An arginine on one strand of the target stood out at this site, its positive charge surrounded by three acidic side chains of a nanobody. The target was the regulatory chain of aspartate carbamoyltransferase from a Candidatus Woesearchaeota archaeon. All structures and binding changes described here came from computational prediction, with none measured in the laboratory.

Target sequence: MAENKGLMVQKIENGIVIDHIPKMASSRIVRMLHLHDRFEFYNGINCRSNKLGRKDFIKIVKGDLSNEELNKIAMVAPGATVMRIKGFEIVEKIPITISDEIKNLVKCPNTGCITNQEPYKKTHFIKLSDKPLKIKCRFCERTFKEGEFEFL

Starting nanobody: QVQLVESGGGSVQAGGSLRLSCAASGSISSIYTYGWFRQAPGKEREGVAALDVDLGVTYYADSVKGRFTVSLDNAKNTVYLQMNSLKPEDTALYYCAAGEDEGDISLEEEDYDYWGQGTQVTVSA

Predicted complex (target, then binder):
């Protein structure tokens, strides 16, 4: 069967599955974690999902991610399901949460912020609440809610 | 439309083994995940094992890890659940399920689109 031979090529022995990513959001995760330089992975874009209607997913074929890296996913895809695979088996459903400190992930929406005037300057935000998501810039001290900021 | 038919249930003494089968038919090319669920008397139905068709990746509930194995025979379109070291707590009606969401390996019943009628497994002390 052709599917059986495809299964052998597509099998994941020791990797990570990131499922239930809001559609069109997976490219930010790929960029944020530099996956294209580090791992072989499969990326599903705008796929069917019972949970979300439409979704993206990422399947890292060989490799692992640190807890810090996994928590960055929560900023882009707070409802994502992250699973670790060892020996062709999911061994862990990894809880991800938005960290209290958000470094170098978000561009400050305040155009007058010093972080927008020095192109090498790194950004730093503090999470004020989860629902609704509110963050505060450590440099200009302004507060922003979901939808008011962009990812770097 | 997908149809799932379970078989292989029965009675066994604790420590014994059983193999359940789930024959899938219909538009099965749309299936990305198979799962096994069980419902014990007086309890809610719970996920037991799942298998991703393309990746060959499996997922097990903690209560059955090391004792149960899910597998797929693509030639026969049949999913198996090999149950070893059975305990009285494994007594339940076992259901086969199939899902159409690519990339979704889950023990949550909401993630599955098609269900079998179930086969009874009874484990005596």
């Amino acid at each position: 069967m052709a599917e059986n031979k495809g299964l052998m090529v597509q099998k994941i022995e020791n990797g990570i599955v990131i499922d239930h990513i809001p559609k069109m959001a997976s490219s930010r995760i790929v960029r944020m974690l530099h996956l294209h330089d580090r791992f072989e992975f499969y990326n599903g874009i705008n796929c069917r999902s019972n949970k979300l209607g439409r979704k993206d997913f990422i399947k890292i074929v060989k490799g692992d991610l640190s807890n810090e890296e996994l928590n960055k996913i929560a900023m882009v895809a707070p409802g994502a399901t992250v699973m670790r695979i060892k020996g062709f088996e999911i061994v862990e459903k990894i809880p991800i949460t938005i960290s209290d400190e958000i470094k170098n992930l978000v561009k400050c929406p305040n155009t007058g912020c010093i972080t927008n005037q020095e192109p090498y300057k790194k950004t730093h935000f503090i999470k004020l609440s989860d629902k609704p998501l509110k963050i505060k810039c450590r440099f200009c001290e302004r507060t922003f809610k979901e939808g008011e900021f962009e990812f770097l | 439309q997908v149809q799932l038919v379970e078989s292989g249930g029965g009675s066994v003494q604790a420590g014994g083994s059983l193999r359940l089968s789930c024959a899938a038919s219909g538009s099965i090319s749309s299936i990305y995940t198979y799962g096994w669920f069980r419902q014990a008397p007086g309890k809610e139905r719970e996920g037991v094992a799942a298998l991703d068709v393309d990746l060959g990746v499996t997922y097990y509930a903690d209560s059955v890890k090391g004792r149960f194995t899910v597998s797929l025979d693509n030639a026969k379109n049949t999913v198996y659940l090999q149950m070893n070291s059975l305990k009285p707590e494994d007594t339940a009606l076992y259901y086969c399920a199939a899902g159409e969401d690519e990339g979704d390996i889950s023990l949550e019943e909401e993630d599955y689109d098609y269900w079998g009628q179930g086969t009874q497994v009874t484990v005596s002390a």

Residues were numbered sequentially along each chain, with no antibody numbering scheme. The binder's CDR3 loop met the arginine, Arg48, while its CDR2 lay against the target's Ile12, Ile85 and Ile90 and made backbone hydrogen bonds to Phe88 and Ile90. Each candidate was built from and compared with the parent, the best design up to that point.

## Two valines in CDR2

The first candidate carried p.Val53Ile/p.Val57Ile. The binder's Val53 had no stable target contact, whereas Val57 rested against the target's Ile85, Glu89 and Ile90. The candidate ranked far worse. Ile53 still made no steady contact, and Ile57 exchanged Glu89 for the target's Ile12. An extra carbon may have crowded the interface or the loop itself, but neither substitution could be blamed individually.

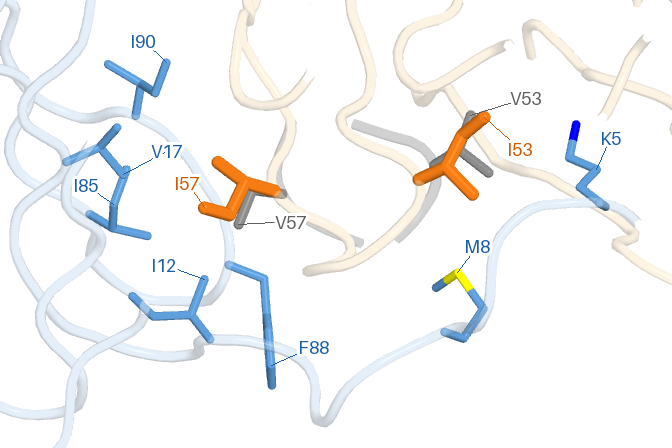
The p.Val53Ile/p.Val57Ile substitutions with target residues including Ile12, Ile85 and Ile90, with old side chains in gray, new ones in orange and the target's residues in blue. Only one of the repeated predictions is pictured each time, with dashes for its possible hydrogen bonds; the text counts only contacts that most of the models share.

## Thr58 and Asp111

In p.Thr58Leu/p.Asp111His, the threonine had made the backbone bonds to the target's Phe88 and Ile90, and the aspartate had grazed its Asn50. Predicted binding was greatly reduced. Leu58 kept only the Ile90 bond, and His111 had no steady partner. The binder shifted, bringing CDR1 against Arg48 and taking its own Leu55 away from the target's Ile12 and Lys59. Either substitution could have unsettled the original fit.

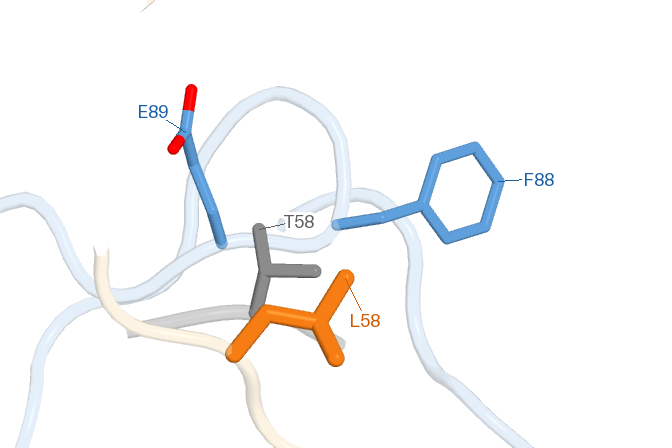
The p.Thr58Leu substitution beside the target's Phe88 and Glu89.

## Valine at position 54

The substitution p.Asp54Val replaced a CDR2 aspartate that lay just within reach of the target's Lys11. Its predicted effect was negative. The valine only brushed the target's Met8, Val9 and Gln10, and the binder's Val57 lost touch with Glu89. Giving up an acid near a lysine, with no firm hydrophobic contact in return, was a plausible cause.

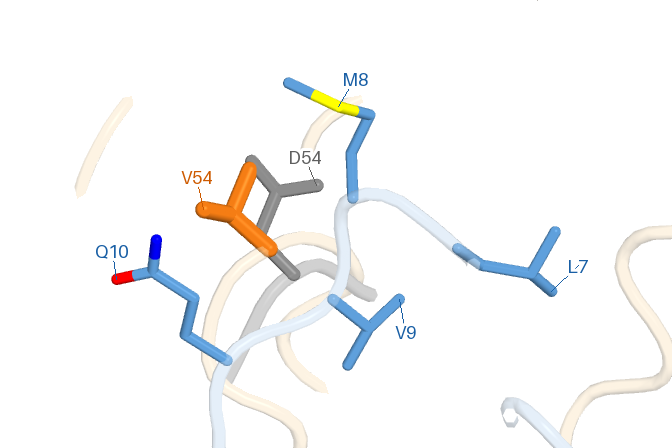
The p.Asp54Val substitution with the target's Leu7, Met8, Val9 and Gln10.

## Serine at position 102

In CDR3, Glu102 lay against the target's Phe57 and formed a backbone hydrogen bond to its Lys55. Shortening it by p.Glu102Ser was predicted to weaken binding sharply. Serine preserved the backbone bond but no longer reached the aromatic ring. Glutamate offers a short hydrocarbon stem as well as a charge, and both may have mattered here.

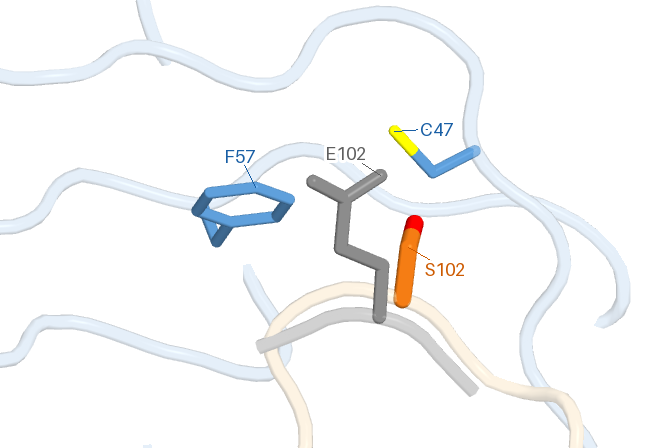
The p.Glu102Ser substitution with the target's Cys47 and Phe57.

## Tryptophan at position 100

The next candidate, p.Glu100Trp, altered a glutamate that both leaned on the target's Arg48 and formed a salt bridge with it. This was predicted to be severely damaging. The complex could not be modelled with confidence, so no new contacts could be assigned. Tryptophan can stack on arginine, but here it probably brought too much bulk while removing a complementary charge.

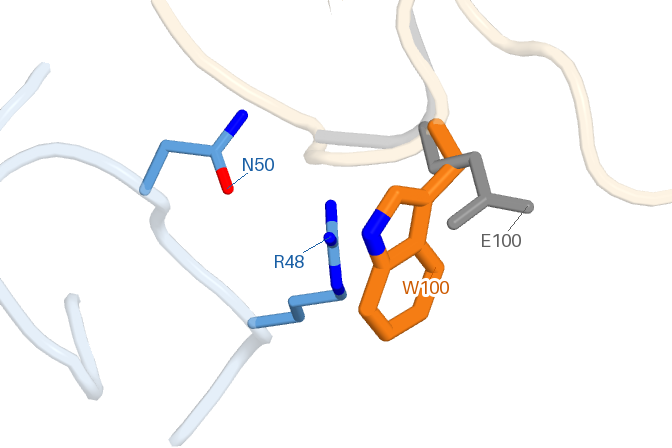
The p.Glu100Trp variant laid onto the parent's pose, with the target's Arg48 and Asn50.

## Two aspartates in CDR3

The pair p.Asp101Asn/p.Asp113Gly changed the other two acids around Arg48. Each had formed a salt bridge with it and a hydrogen bond to the target's Asn50, and Asp101 had also lain against Ser49. The candidate ranked much worse. Asn101 scarcely reached Asn50, Gly113 had no lasting contact, and the binder again shifted so that CDR1 met Arg48. The acids appeared to hold CDR3 in place, although their separate contributions were unresolved.

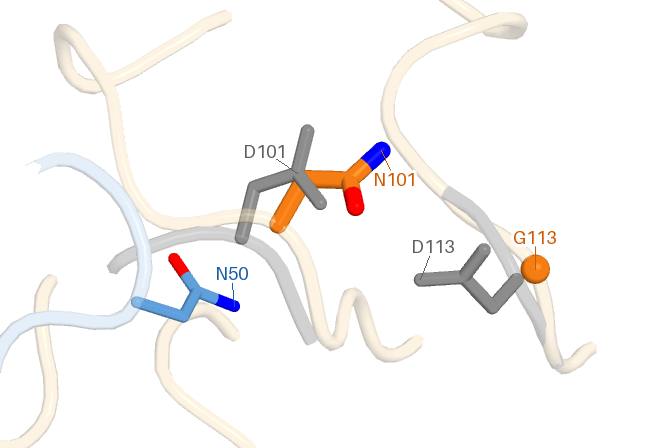
The p.Asp101Asn/p.Asp113Gly substitutions near the target's Asn50, with the parent laid onto the new pose.

## Isoleucine at position 102

With p.Glu102Ile, a hydrophobic residue replaced the glutamate that adjoined the target's Phe57 and Lys55. Predicted binding was reduced, though less than with serine. Isoleucine kept the backbone bond and the Phe57 contact, and also reached the target's Cys47. Covering the ring therefore seemed useful but insufficient, perhaps because a negative charge suited this lysine-rich surface.

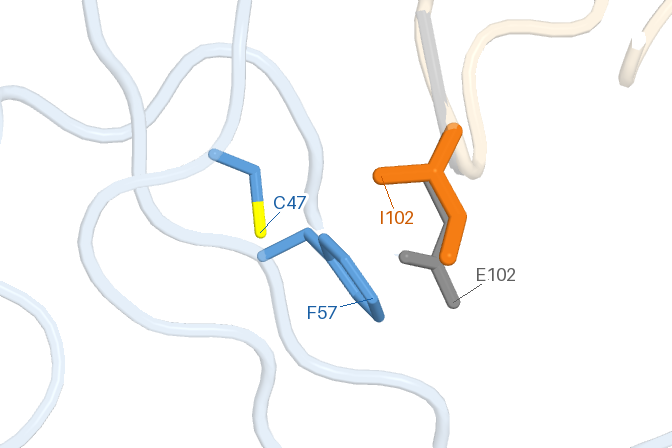
The p.Glu102Ile substitution with the target's Cys47 and Phe57.

## Asp54 and Asp104

Two aspartates changed in p.Asp54Glu/p.Asp104Ser. Asp54 had skimmed the target's Lys11, while Asp104 had hydrogen-bonded to its His20 but sat close to the like charge of its Asp19. The candidate ranked better and became the parent, carrying both substitutions forward. Glu54 reached the target's Val9 while remaining acidic, and Ser104 formed a hydrogen bond to Asp19. Relief of charge repulsion was an attractive explanation, but the longer side chain at 54 could also have contributed.

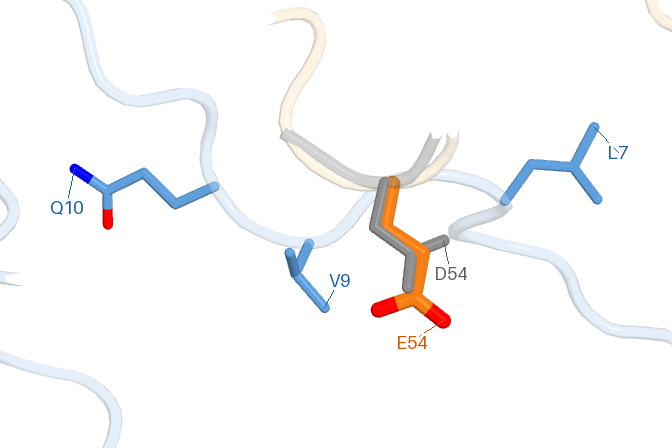
The p.Asp54Glu substitution with the target's Leu7, Val9 and Gln10.

## Two glutamates in CDR3

The substitutions p.Glu100Asp/p.Glu102Asp shortened the acids lying against the target's Arg48 and Phe57, respectively. The predicted effect was strongly negative. Asp100 kept its salt bridge but no longer lay along the arginine, and Asp102 kept its backbone bond but touched the target's Cys47 instead of Phe57. The binder's Asp101 and Asp113 also lost their bridges to Arg48. Since the charges were unchanged, the result suggested that reach and geometry mattered at one or both positions.

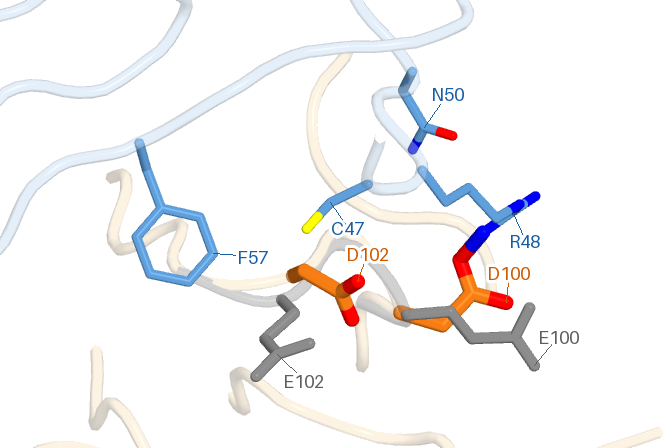
The p.Glu100Asp/p.Glu102Asp substitutions with the target's Cys47, Arg48, Asn50 and Phe57.

## Alanine at position 55

The binder's Leu55, in contact with the target's Ile12 and Lys59, was trimmed by p.Leu55Ala. This was predicted to strengthen binding, and the candidate became the new parent. Alanine still touched Ile12 and added a hydrogen bond between their backbones, although the binder's Ser104 lost its bond to Asp19. The smaller side chain probably let the two main chains approach more closely.

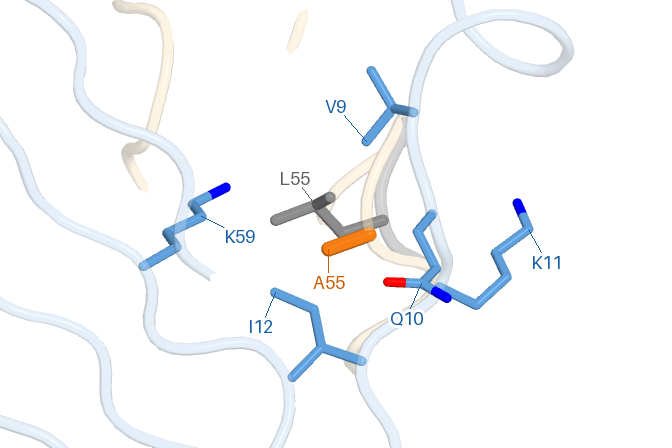
The p.Leu55Ala substitution with target residues including Lys11, Ile12 and Lys59.

## Threonine at position 30

In CDR1, p.Ser30Thr added a methyl group to a serine that made only glancing contact with the target's helical Lys5. Predicted binding was essentially unchanged, and the parent was kept. Threonine touched the lysine just as lightly, consistent with a peripheral position where the methyl had little to gain or disturb.

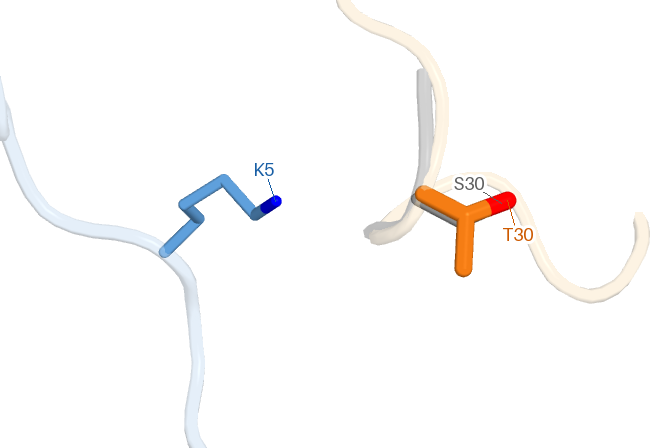
The p.Ser30Thr substitution beside the target's Lys5.

## Val57 and Tyr59

The candidate p.Val57Gly/p.Tyr59Phe altered a valine seated against the target's Ile85, Glu89 and Ile90, and a tyrosine that by then touched Met83 and Ile90. It ranked far worse. Gly57 retained only a faint contact with the target's Phe88, and Phe59 kept Ile90 but lost Met83. The binder's Ser104 regained its bond to Asp19. Uncovering the hydrophobic patch was the likely cost, though the two substitutions were not separated.

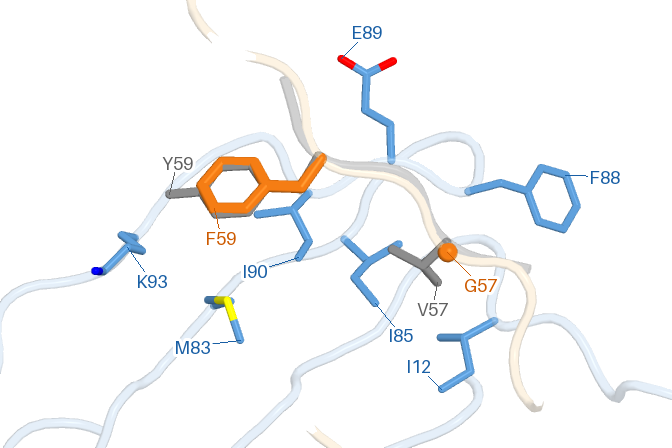
The p.Val57Gly/p.Tyr59Phe substitutions with target residues including Met83, Ile85, Phe88 and Ile90.

## Gly56 and Ser104

In p.Gly56Thr/p.Ser104Asp, the glycine had lightly touched the target's Lys11 and Phe88, and the serine its Asp19 and Lys55. The pair was predicted to be highly damaging. Thr56 pressed against Lys11, the binder's Ala55 lost both its contact and its backbone bond with Ile12, and Asp104 again sat near the negative Asp19. Renewed repulsion, strain from a β-branched residue in the loop, or both could have been responsible.

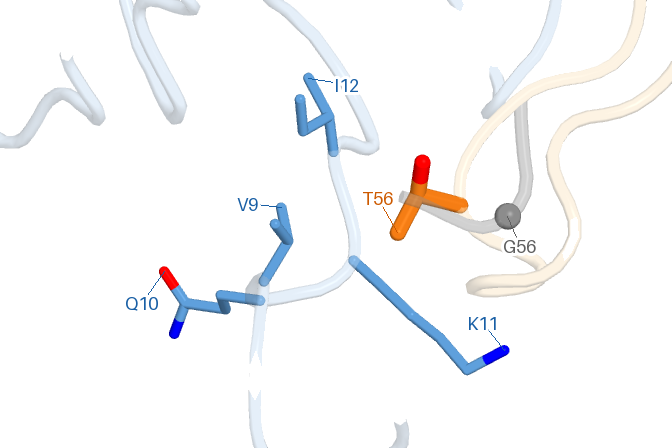
The p.Gly56Thr substitution with the target's Val9, Gln10, Lys11 and Ile12.

## Gly103 and Asp111

The substitutions p.Gly103Trp/p.Asp111Ser replaced two loosely engaged CDR3 residues. Gly103 had bordered the target's Val17, Asp19, Lys55, Phe57 and Lys59, and Asp111 its His20, Asn50 and Lys51. The predicted effect was negative. Trp103 settled against Phe57 and Lys59, Ser111 only grazed Asn50, and the binder's Ser104 recovered its bond to Asp19. These added contacts did not explain the decline, which may have reflected lost glycine flexibility or the removal of an acid near Lys51.

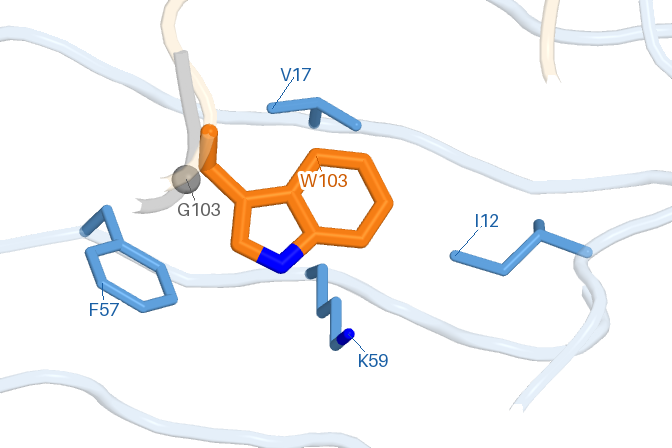
The p.Gly103Trp substitution with the target's Ile12, Val17, Phe57 and Lys59.

## Ile31 and Gly56

The next pair was p.Ile31Tyr/p.Gly56Gln. Ile31 had made a backbone hydrogen bond to the target's Lys5, and Gly56 had bordered its Lys11 and Phe88. The pair was predicted to be tolerated, and the parent stayed. Tyr31 had no stable contact, while Gln56 lay against Lys11 and the binder's Val57 gained the target's Phe88. Position 56 could apparently accept a side chain, though a gain and a loss might have cancelled.

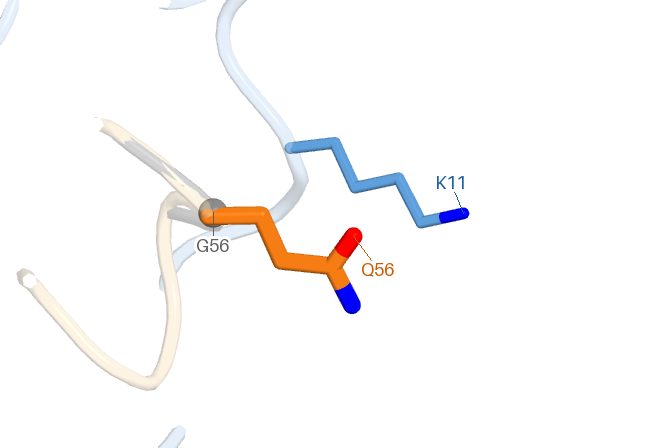
The p.Gly56Gln substitution beside the target's Lys11.

## Threonine at position 57

The substitution p.Val57Thr put a hydroxyl in place of one methyl on the valine facing the target's Ile85, Glu89 and Ile90. The candidate ranked about level with the parent and was not adopted. Threonine kept both isoleucine contacts, probably because it resembles valine in shape. Its Glu89 contact disappeared, as did the links from the binder's Ala55 to Ile12, but new CDR1 contacts with the target's Ala2, Glu3 and Lys5 may have compensated.

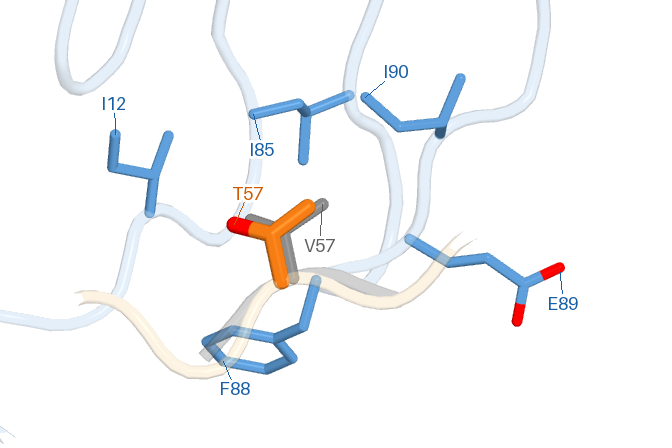
The p.Val57Thr substitution with the target's Ile12, Ile85, Phe88, Glu89 and Ile90.

## Methionine at position 58

In p.Thr58Met, the outgoing threonine had paired its backbone with the target's Phe88 and Ile90 and made a further hydrogen bond to the Phe88 main chain. Predicted binding was effectively unchanged, so the parent stood. Methionine preserved the backbone pairing and traded the extra bond for contact with Phe88 and Glu89. Main-chain pairing thus seemed more important than threonine itself, fitting the partial loss of that pairing in the earlier leucine-containing candidate.

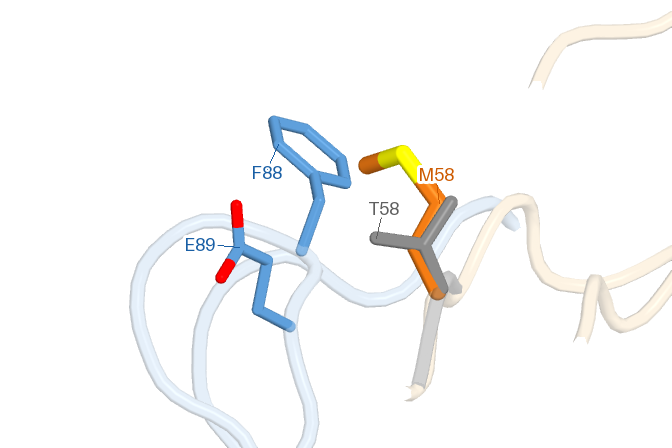
The p.Thr58Met substitution beside the target's Phe88 and Glu89.

## The resulting design

The best design carried p.Asp54Glu/p.Leu55Ala/p.Asp104Ser. It ranked better than the starting nanobody, and its interface was predicted with confidence.

Final nanobody: QVQLVESGGGSVQAGGSLRLSCAASGSISSIYTYGWFRQAPGKEREGVAALDVEAGVTYYADSVKGRFTVSLDNAKNTVYLQMNSLKPEDTALYYCAAGEDEGSISLEEEDYDYWGQGTQVTVSA

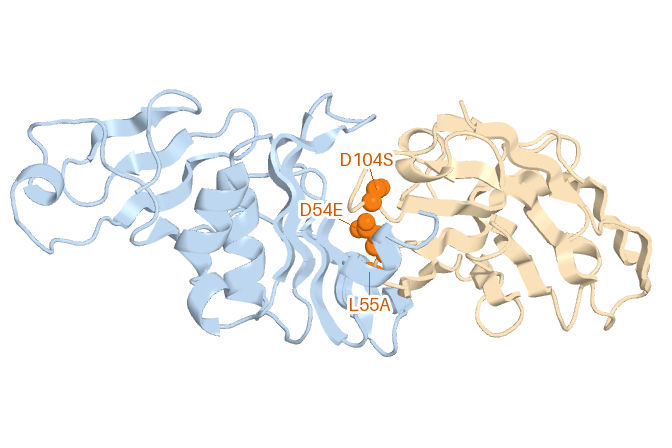
The whole final complex, with the target in pale blue, the binder in pale orange and the side chains that differ from the start as orange spheres.

## What the target favored

Around the target's Arg48 and Asn50, the predictions favored a cluster of binder acids: Glu100, Asp101 and Asp113. At binder position 102 they preferred glutamate, charged and long enough to reach the target's Phe57. Candidates that neutralized or shortened these acids all ranked worse. Negative charge was not favored everywhere, however, and neutral serine at 104 appeared the better neighbor for the target's Asp19, on evidence from paired substitutions.

In CDR2, the predictions favored a small alanine at 55 beside the target's Ile12, a valine-sized side chain at 57 over Ile85 and Ile90, and intact backbone pairing at 58, with either threonine or methionine. The best design also kept an acid at 54, Tyr59 and Ile105 against the target's Met83 and Ile90, and a salt bridge from Asp52 to the target's Lys59. They argued against valine at 54, tryptophan at 100 and, less certainly, isoleucine or glycine at 57 and bulk at 103. Additional contact alone did not improve predicted binding, which appeared to depend more on well-placed charges and a close backbone fit.